An asparagine in a short helical stretch of toxin RelE3, from an unclassified Methanothrix, lay cradled between two heavy-chain loops of an antibody Fv. The structures and binding effects described here were all computed, and none has been tested by experiment.

Target sequence: MVFTLELSRTAQKALNKLPANAVKRIWAHLEEIKNDPYRPRPLADIVPVEGSDITYRLRIGRLRVEYEVHENNDSIKISKIFRKKRSSDYR

Starting Fv: VH: QVQLQQSDAELVKPGASVKISCKASGYDFTDYLMHWAKQKPEQGLEWIGYINTLKGTAKYNEKFKGKATLTADKSSSTAYMQLNSLTSEDSAVYFCKRSAYFHWGQGTTLTVSS VL: DIQMTQSPASLSVSVGETVTITCRASENAYKFLAWYQQKQGKSPQLLVYAVSSLADGVPSRFSGSGSGTQYSLKINSLQSEDFGSYYCQHRDGRLLTFGGGTRLEIK

Backbone model:
């Protein structure tokens, strides 16, 4: 089963601000979740987001991609993309 | 506020059929799958299947194929489960639930008595 | 298909004791393991999702843990309102699987 992928405007803006290598990594994993948005992979963890039936977080190193799985429509909406801050980022 | 209101308890004879309803309110009925589960007295929960409330297609646990039929009526925001060829093994509380984790109906008790 | 084996089936304990309930999966369940509490005559209520995340309003005396094929729900300092039945649940995409349940009775 292949899901249709779409990015929110917020997610598109966040993606545009990332380095090219981060963008490439994100897209590679997004192609994988189109086929199965629930199953974790060795290089990318997937966890449900608190308080939501349909929102998941894909964890790729420090990168986080939040997405909604709309099971009735067979669609995935990428809602947020962000980088988890390191402790060194608080200087 | 999300509510799932199930139909009243049923007392039926072996061999009959029954149709249990689950009326949804407080959200867009076609945005979420509707799951069904069975709980026999003093026993665990079993997943029966789900209905895609937008497309009208159902998926069943293999154990319940031929026993249960899941349908949905968009105009009334109501999901239905029909159980056929009832035996005493079908006596249970049946729940509808929205999606994987949250929002359960109150349960419908089915008693199949000879 | 993943199978969930829950133990013990029943347990009699006193208020104030610590209880651990175990759910064993036939294959890796990853982060898609949840726990429910069910009071007699009521619908199940979510306690824990994503293995170890407490649902809103759940007391901190409840905790979940585990990885791979073995998962646990722990109840520290049991209260009288904690008796009832407990179920683990795994989700594989749209497919759900429940454990057999644990009946927790107060001694």
């Amino acid at each position: 089963m292949v899901f249709t992928l779409e990015l929110s405007r917020t997610a598109q803006k966040a993606l545009n601000k990332l380095p090219a290598n981060a963008v490439k990594r994100i897209w590679a994993h997004l192609e994988e979740i189109k086929n199965d948005p629930y199953r974790p992979r060795p290089l990318a963890d997937i966890v449900p987001v608190e308080g939501s039936d349909i929102t998941y977080r894909l964890r790729i190193g420090r990168l986080r991609v939040e997405y909604e799985v709309h099971e009735n429509n067979d669609s995935i909406k990428i809602s947020k993309i962000f980088r988890k801050k390191r402790s060194s980022d608080y200087r | 506020q999300v509510q799932l209101q199930q139909s009243d308890a049923e007392l039926v004879k072996p061999g009959a059929s029954v149709k249990i309803s689950c009326k949804a309110s407080g959200y867009d009925f076609t945005d979420y799958l509707m799951h069904w589960a069975k709980q026999k007295p003093e026993q665990g929960l079993e997943w029966i299947g789900y209905i895609n409330t937008l497309k009208g297609t159902a998926k069943y646990n293999e154990k319940f194929k031929g026993k249960a039929t899941l349908t949905a009526d968009k105009s009334s925001s109501t999901a239905y489960m029909q159980l056929n060829s009832l035996t005493s093994e079908d006596s249970a509380v049946y729940f509808c639930k929205r999606s994987a984790y949250f929002h359960w109906g109150q349960g419908t008790t089915l008693t199949v008595s000879s | 298909d993943i199978q969930m084996t829950q133990s013990p089936a029943s347990l009699s304990v006193s208020v104030g004791e610590t209880v651990t309930i175990t759910c064993r999966a036939s294959e890796n369940a990853y982060k898609f393991l949840a726990w429910y509490q069910q009071k007699q005559g009521k619908s199940p209520q979510l306690l824990v999702y994503a293995v170890s995340s407490l649902a809103d309003g759940v007391p901190s005396r409840f905790s979940g843990s585990g990885s791979g094929t073995q998962y646990s729900l722990k109840i520290n300092s049991l209260q009288s309102e904690d008796f009832g039945s407990y179920y683990c649940q795994h989700r594989d995409g749209r497919l759900l699987t429940f454990g057999g349940g644990t009946r927790l009775e107060i001694k």

Numbering runs sequentially along each chain, and binder residues are marked heavy or light. The asparagine, target N72, was flanked by the acidic E71 and D74. Target D53 faced CDR-H3, while Y38, P40 and P48 lay against the light chain. Each design was made from the best design so far and compared with it.

## Design 1: heavy 33, 54 and 98

In heavy L33→P/L54→I/R98→F, the original leucines had rested against target E71 and N72, respectively, and the arginine had formed a salt bridge with D53. Predicted binding dropped. No reliable complex emerged, so the cause was uncertain, although phenylalanine could not have preserved the charge pair. The starting design was kept.

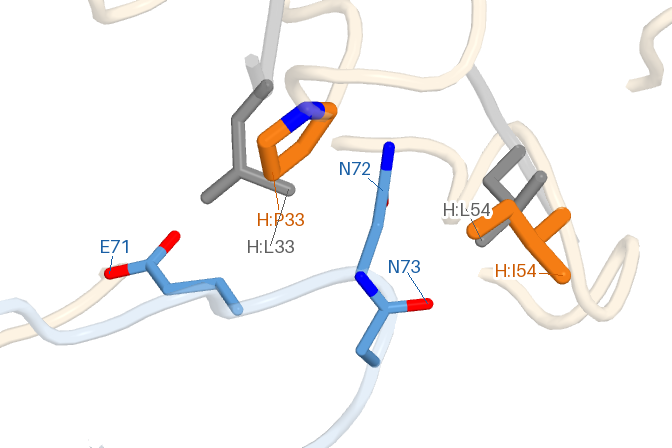
Heavy L54→I and L33→P near target E71, N72 and N73, with old side chains gray, new ones orange and target residues blue. These views use one predicted model apiece and draw its polar contacts as dashes; the discussion ignores those that don't recur across predictions.

## Design 2: heavy 32 and 53, light 91

The replacements were heavy Y32→F/T53→G with light R91→T. Heavy Y32 had touched target I54 and bonded through its backbone to N72, which also hydrogen-bonded to heavy T53. Light R91 had bonded to Y56 and paired with E71. Modeled engagement waned, and the Fv could not be placed with confidence. Removing polar partners of N72 and E71 together may have been responsible.

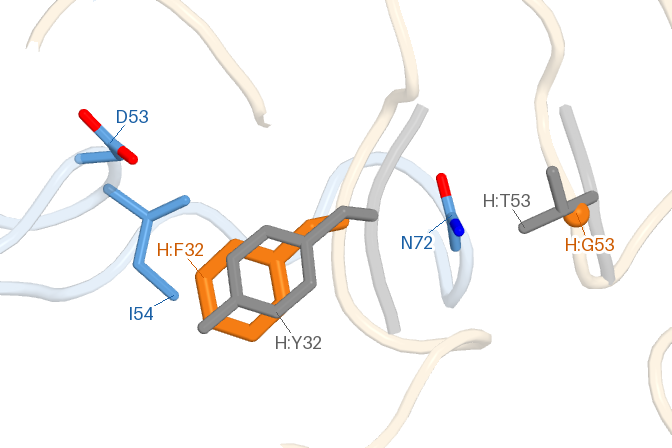
Heavy Y32→F and T53→G with target D53, I54 and N72.

## Design 3: heavy 54

Heavy L54→F replaced the CDR-H2 leucine lying against target N72. The predicted outcome was a large loss of affinity. No dependable pose was available to explain it, but a rigid aromatic ring may have been too bulky beside the asparagine.

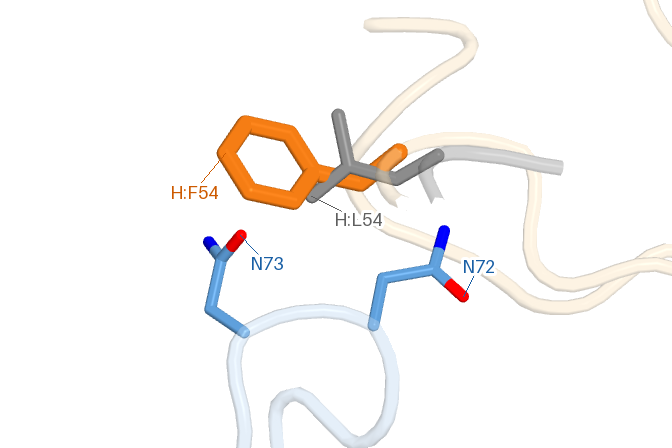
Heavy L54→F beside target N72 and N73.

## Design 4: heavy 102

Heavy F102→Y added a hydroxyl to a CDR-H3 ring that had leaned on target G51 and D53. Computed binding fell. The tyrosine only grazed D53, and light R91 lost its salt bridge with E71. New contacts, including a hydrogen bond from light Y30 to target R39, apparently did not compensate. The starting design still stood.

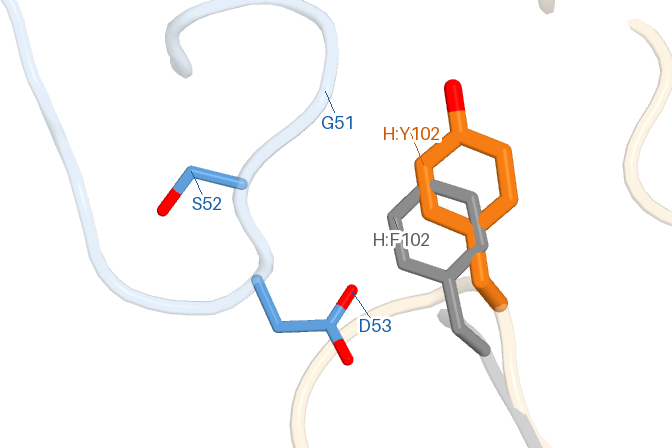
Heavy F102→Y with target G51, S52 and D53.

## Design 5: light 49

Light Y49→H altered a framework residue that had rested on target E50. Predicted engagement intensified. Histidine kept that contact and hydrogen-bonded to the backbone of G51, while the backbone of heavy Y101 gained a bond to D53. The smaller ring may have let the Fv settle more closely against this target loop. This became the best design so far.

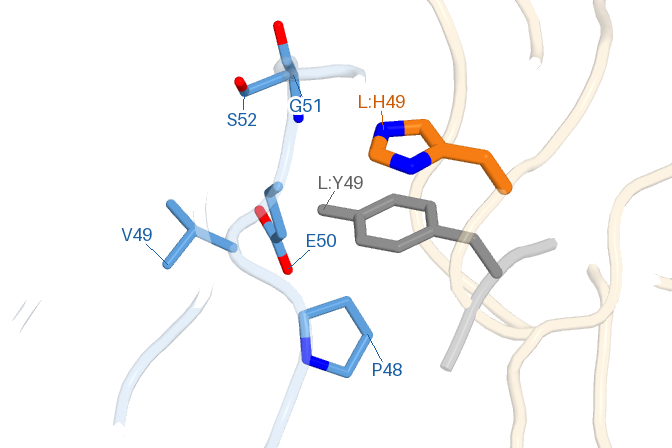
Light Y49→H along target residues P48 to S52.

## Design 6: heavy 53, light 32 and 93

Heavy T53→A was combined with light F32→Y/G93→S. The threonine had hydrogen-bonded to target N72, the phenylalanine had lain against Y38, P40, P48 and Y56, and the glycine had skimmed Y38 and E71. The prediction was a loss of affinity.

Light Y32 bonded to the backbone of Y38 and R39, and light S93 touched Y38. However, heavy A53 made no lasting contact, and heavy Y32 lost its bond to N72. A looser hold on N72 and D53, which also lost contacts, may have outweighed the gains.

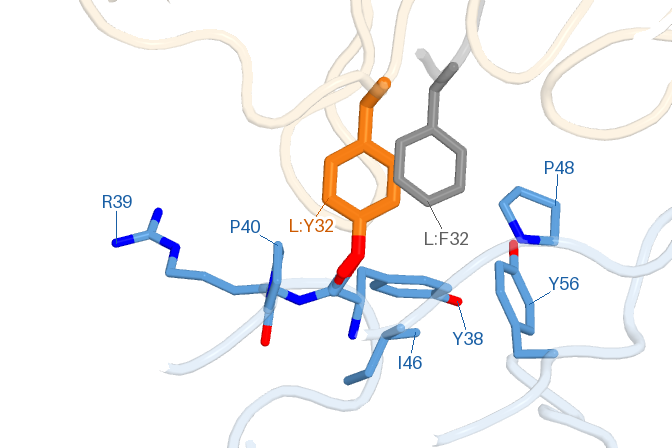
Light F32→Y among target Y38, R39, P40, I46, P48 and Y56.

## Design 7: heavy 52

Heavy N52→D changed a CDR-H2 amide that had nestled against target N72 and hydrogen-bonded to its backbone. Predicted binding dropped sharply, and no trustworthy complex formed. Aspartate has nearly the same shape as asparagine, but its side chain cannot donate a hydrogen bond and carries a negative charge. A neutral amide probably suited this spot near E71 and D74 better.

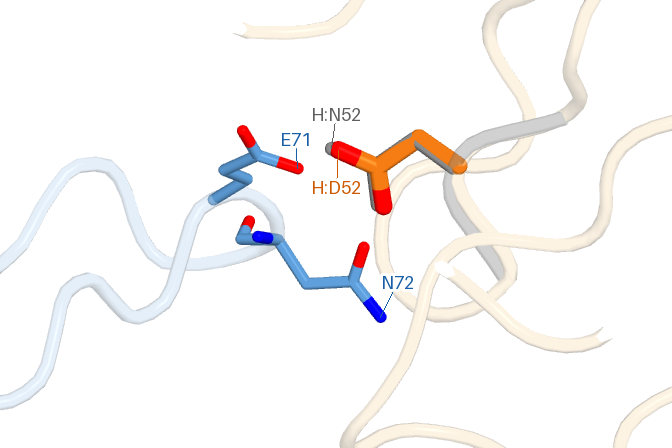
Heavy N52→D next to target E71 and N72.

## Design 8: heavy 99, light 52 and 53

This design joined heavy S99→R to light S52→Q/S53→Y. Heavy S99 had touched target D53, light S52 had no regular partner, and light S53 had hydrogen-bonded to E50. Engagement strengthened in the model.

Heavy R99 formed a salt bridge with D53, which also gained a bond to the backbone of heavy A100. Light Y53 lay against E50, and light Q52 remained free. The new charge pair was a plausible cause, though it was not isolated. All three replacements were carried forward.

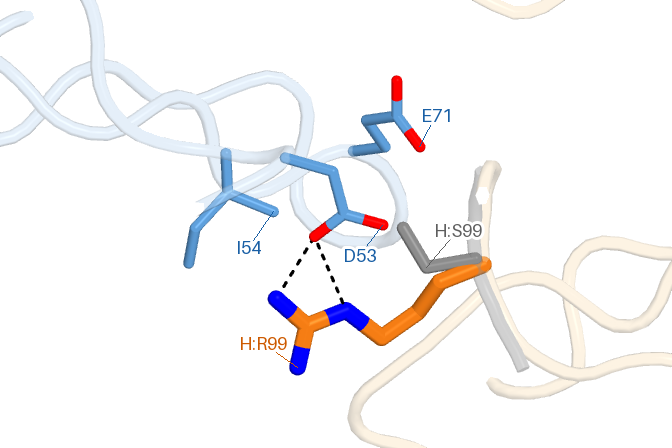
Heavy S99→R with target D53, I54 and E71.

## Design 9: light 31, 49 and 50

In light K31→R/H49→Y/A50→F, the lysine had brushed target P48, the histidine had contacted E50 and G51, and the alanine had rested on P48. No appreciable change in affinity was predicted.

Light F50 covered V47 and P48, and light R31 found no stable partner. Light Y49 bonded to the G51 backbone, so that bond was not unique to histidine. The added packing may have been offset by the loss of several CDR-H3 contacts with D53. Design 8 was retained.

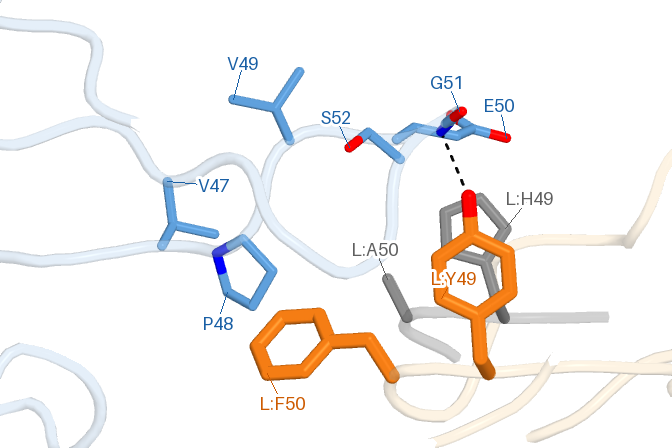
Light H49→Y and A50→F along target residues V47 to S52.

## Design 10: heavy 99, light 53 and 93

Heavy R99→G accompanied light Y53→S/G93→Q. The arginine had paired with target D53, the tyrosine had touched E50, and the glycine had scarcely reached Y38 and E71. Expected binding declined. Light Q93 met Y38 and heavy R98 picked up a salt bridge with D53, but heavy G99 and light S53 made little or no contact. Shrinking those two side chains probably cost more than was recovered.

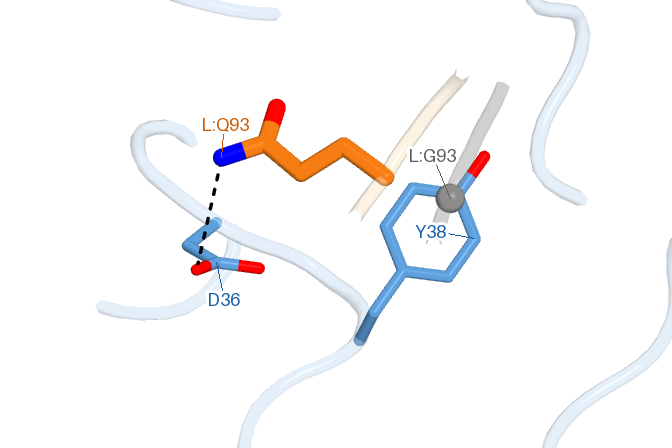
Light G93→Q near target D36 and Y38.

## Design 11: light 31, 32 and 50

The replacements were light K31→R/F32→N/A50→F. The lysine had lightly touched target P48, the phenylalanine had covered P40, P48 and Y56, and the alanine had sat on P48. Computed engagement increased.

Light N32 hydrogen-bonded to the backbone of Y38, light F50 spanned P40 and P48, and light R31 held no contact. In effect, the ring covering the prolines had moved from CDR-L1 to CDR-L2. Shrinking light 32 may have made room for it, although design 9 had also differed at light 49, which prevented a clean comparison. This became the best design so far.

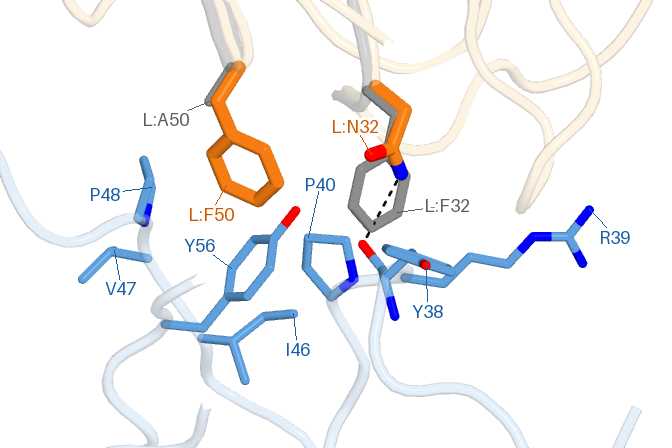
Light F32→N and A50→F near target Y38, P40 and P48, with the old binder laid onto the new pose.

## Design 12: light 50, 53 and 94

In light F50→L/Y53→K/R94→F, the old rings had both touched target P48, and light F50 had also reached P40. The arginine had contacted F3, bonded to the E71 backbone and paired with D74. A large loss of affinity was predicted.

Light L50 still covered the prolines, but light K53 disengaged. Light F94 lay against M1, F3, Y38 and E71 without arginine's polar bonds, and light D92 lost a salt bridge with R39. Nonpolar contact seemed a poor substitute for these charge pairs, and the variant was set aside.

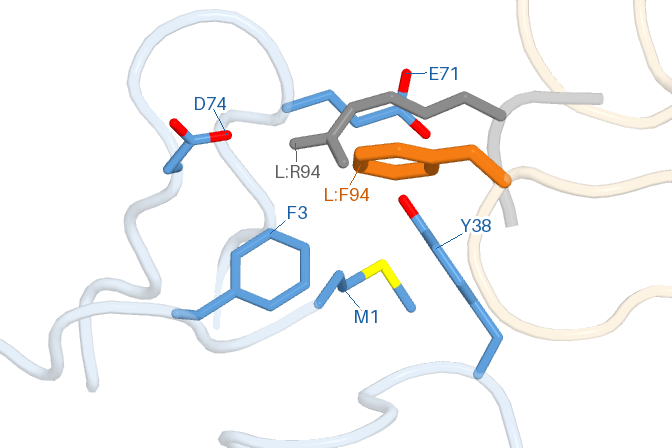
Light R94→F among target M1, F3, Y38, E71 and D74.

## Design 13: light 91

Light R91→H replaced a CDR-L3 arginine that had leaned on target Y38 and paired with E71. Modeled binding weakened. Histidine kept the Y38 contact but, being shorter and mostly uncharged, formed no salt bridge. The pairs of heavy R99 with D53 and light D92 with R39 also disappeared, suggesting that the arginine had helped position the wider interface.

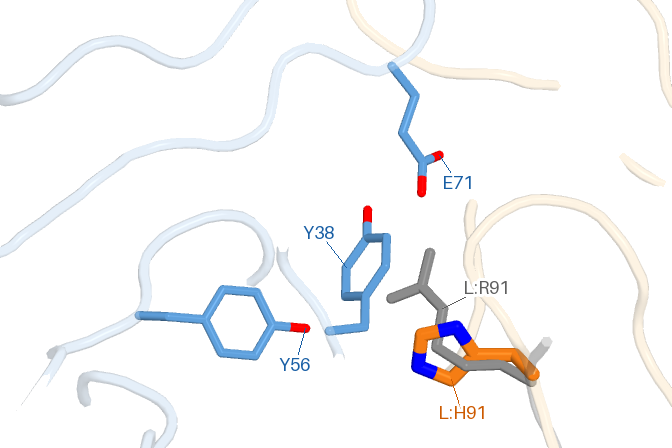
Light R91→H with target Y38, Y56 and E71.

## Design 14: heavy 53 and 102, light 50

Heavy T53→P/F102→H came with light F50→A. The original residues had, respectively, bonded to target N72, rested on D53, and covered P40 and P48. Predicted engagement waned markedly. Heavy H102 still touched D53, but light A50 reached only P48. Heavy P53 made no lasting contact and, as in design 6, heavy Y32 lost its bond to N72. Weakening both the asparagine and proline sites was a likely explanation.

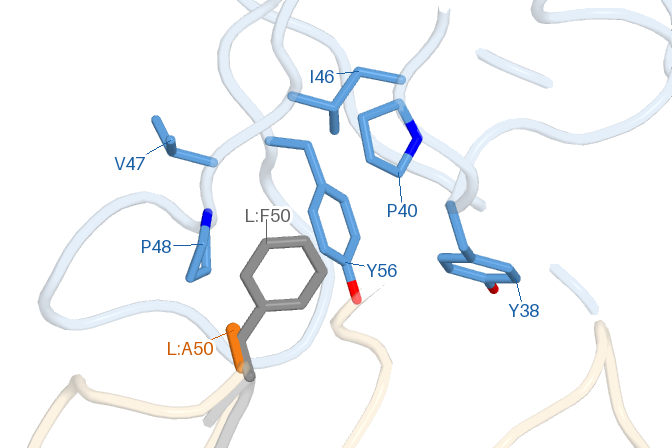
Light F50→A facing target Y38, P40, I46, V47, P48 and Y56.

## Design 15: heavy 54

Heavy L54→I exchanged the leucine against target N72 for its isomer. The predicted affinity was essentially unchanged. Isoleucine kept the contact, and the backbone of heavy T53 gained a bond to N72. The position thus appeared to accept an aliphatic side chain of this size, in contrast to the ring in design 3. The result also hinted that design 1 had suffered from its other replacements. Leucine was retained.

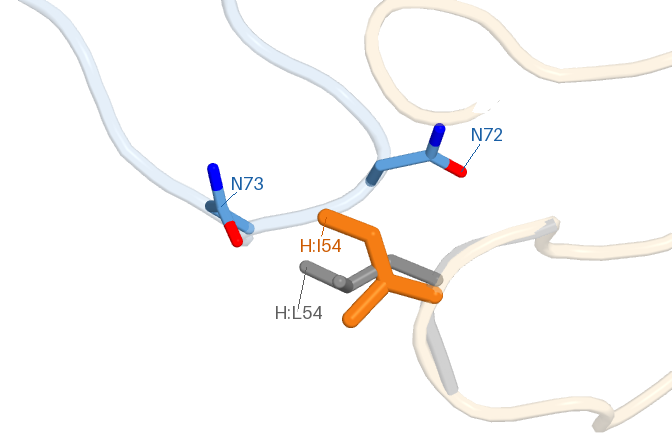
Heavy L54→I beside target N72 and N73.

## Design 16: heavy 30 and 52, light 30

Heavy T30→N/N52→R was paired with light Y30→K. Both original heavy residues had hydrogen-bonded to target N72, and the tyrosine had lain against R39. Computed binding fell steeply.

Heavy N30 preserved its backbone bond, but heavy R52 left N72 for a salt bridge with D74. Light K30 put a positive charge beside R39, and light R91 and D92 lost their salt bridges. Repulsion and the missing amide at heavy 52 could both have contributed.

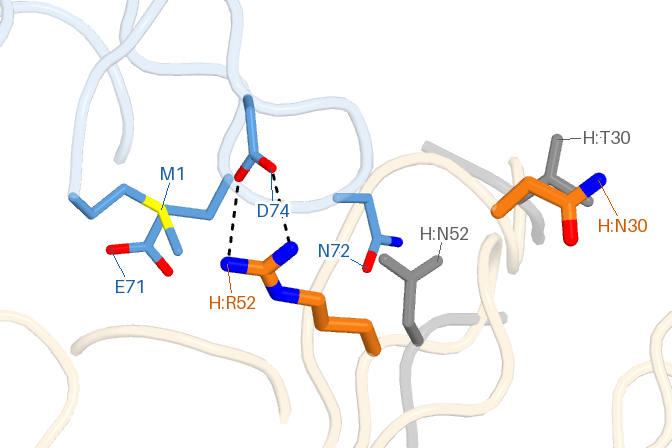
Heavy N52→R and T30→N with target M1, E71, N72 and D74.

## Design 17: heavy 33, light 50 and 92

Heavy L33→Y was combined with light F50→H/D92→L. The leucine had touched target E71, the phenylalanine had covered P40 and P48, and the aspartate had paired with R39. Modeled engagement diminished greatly.

Heavy Y33 bonded to the E71 backbone, light H50 exchanged P40 for Y56, and light L92 had no partner. Heavy R99 also lost its salt bridge with D53, and light R91 its bridge with E71. The broken charge pairs probably outweighed the new hydrogen bond.

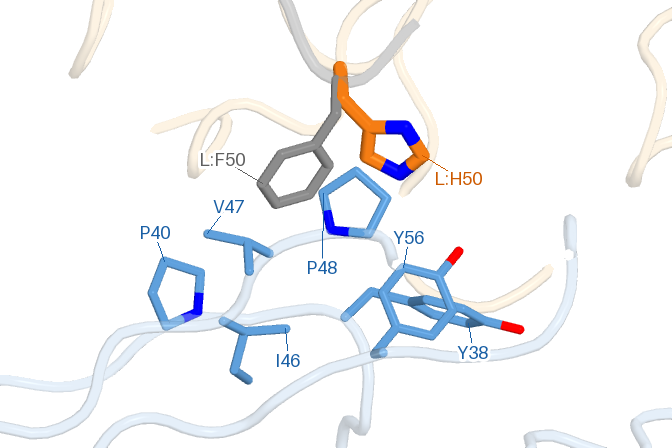
Light F50→H facing target Y38, P40, I46, V47, P48 and Y56.

## What the predictions favored

Design 11 was the best overall, with a confidently modeled interface and far stronger predicted binding than the start. It carried heavy S99→R and light K31→R/F32→N/Y49→H/A50→F/S52→Q/S53→Y.

Final Fv: VH: QVQLQQSDAELVKPGASVKISCKASGYDFTDYLMHWAKQKPEQGLEWIGYINTLKGTAKYNEKFKGKATLTADKSSSTAYMQLNSLTSEDSAVYFCKRRAYFHWGQGTTLTVSS VL: DIQMTQSPASLSVSVGETVTITCRASENAYRNLAWYQQKQGKSPQLLVHFVQYLADGVPSRFSGSGSGTQYSLKINSLQSEDFGSYYCQHRDGRLLTFGGGTRLEIK

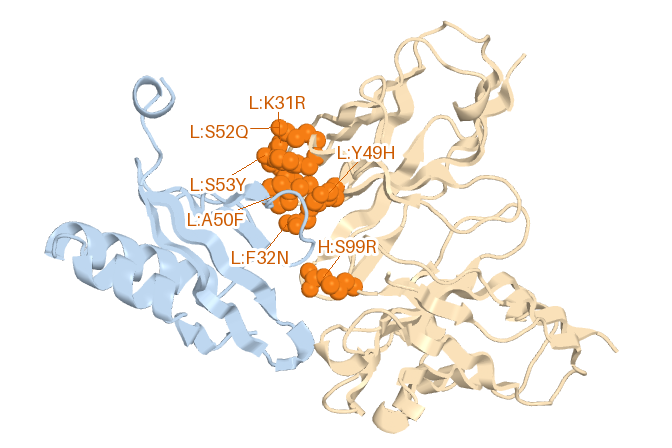
The final complex, with the target pale blue, the binder pale orange and side chains that differ from the start as orange spheres.

Around target N72, the predictions favored small polar side chains, asparagine at heavy 52 and threonine at heavy 53, with leucine or isoleucine at heavy 54. The acidic D53, E71 and D74 were best met by arginines at heavy 98 and 99 and light 91 and 94, along with lysine at heavy 55. The basic R39 suited aspartate at light 92. Over P40 and P48, the favored arrangement was phenylalanine at light 50, flanked by histidine at light 49 and tyrosine at light 53, with asparagine at light 32 bonding to the Y38 backbone. Many of these preferences were inferred from grouped replacements.

The predictions argued against charge at heavy 52, an aromatic ring at heavy 54, a hydroxyl on the heavy 102 ring, positive charge beside R39, and giving up an established salt bridge for packing alone.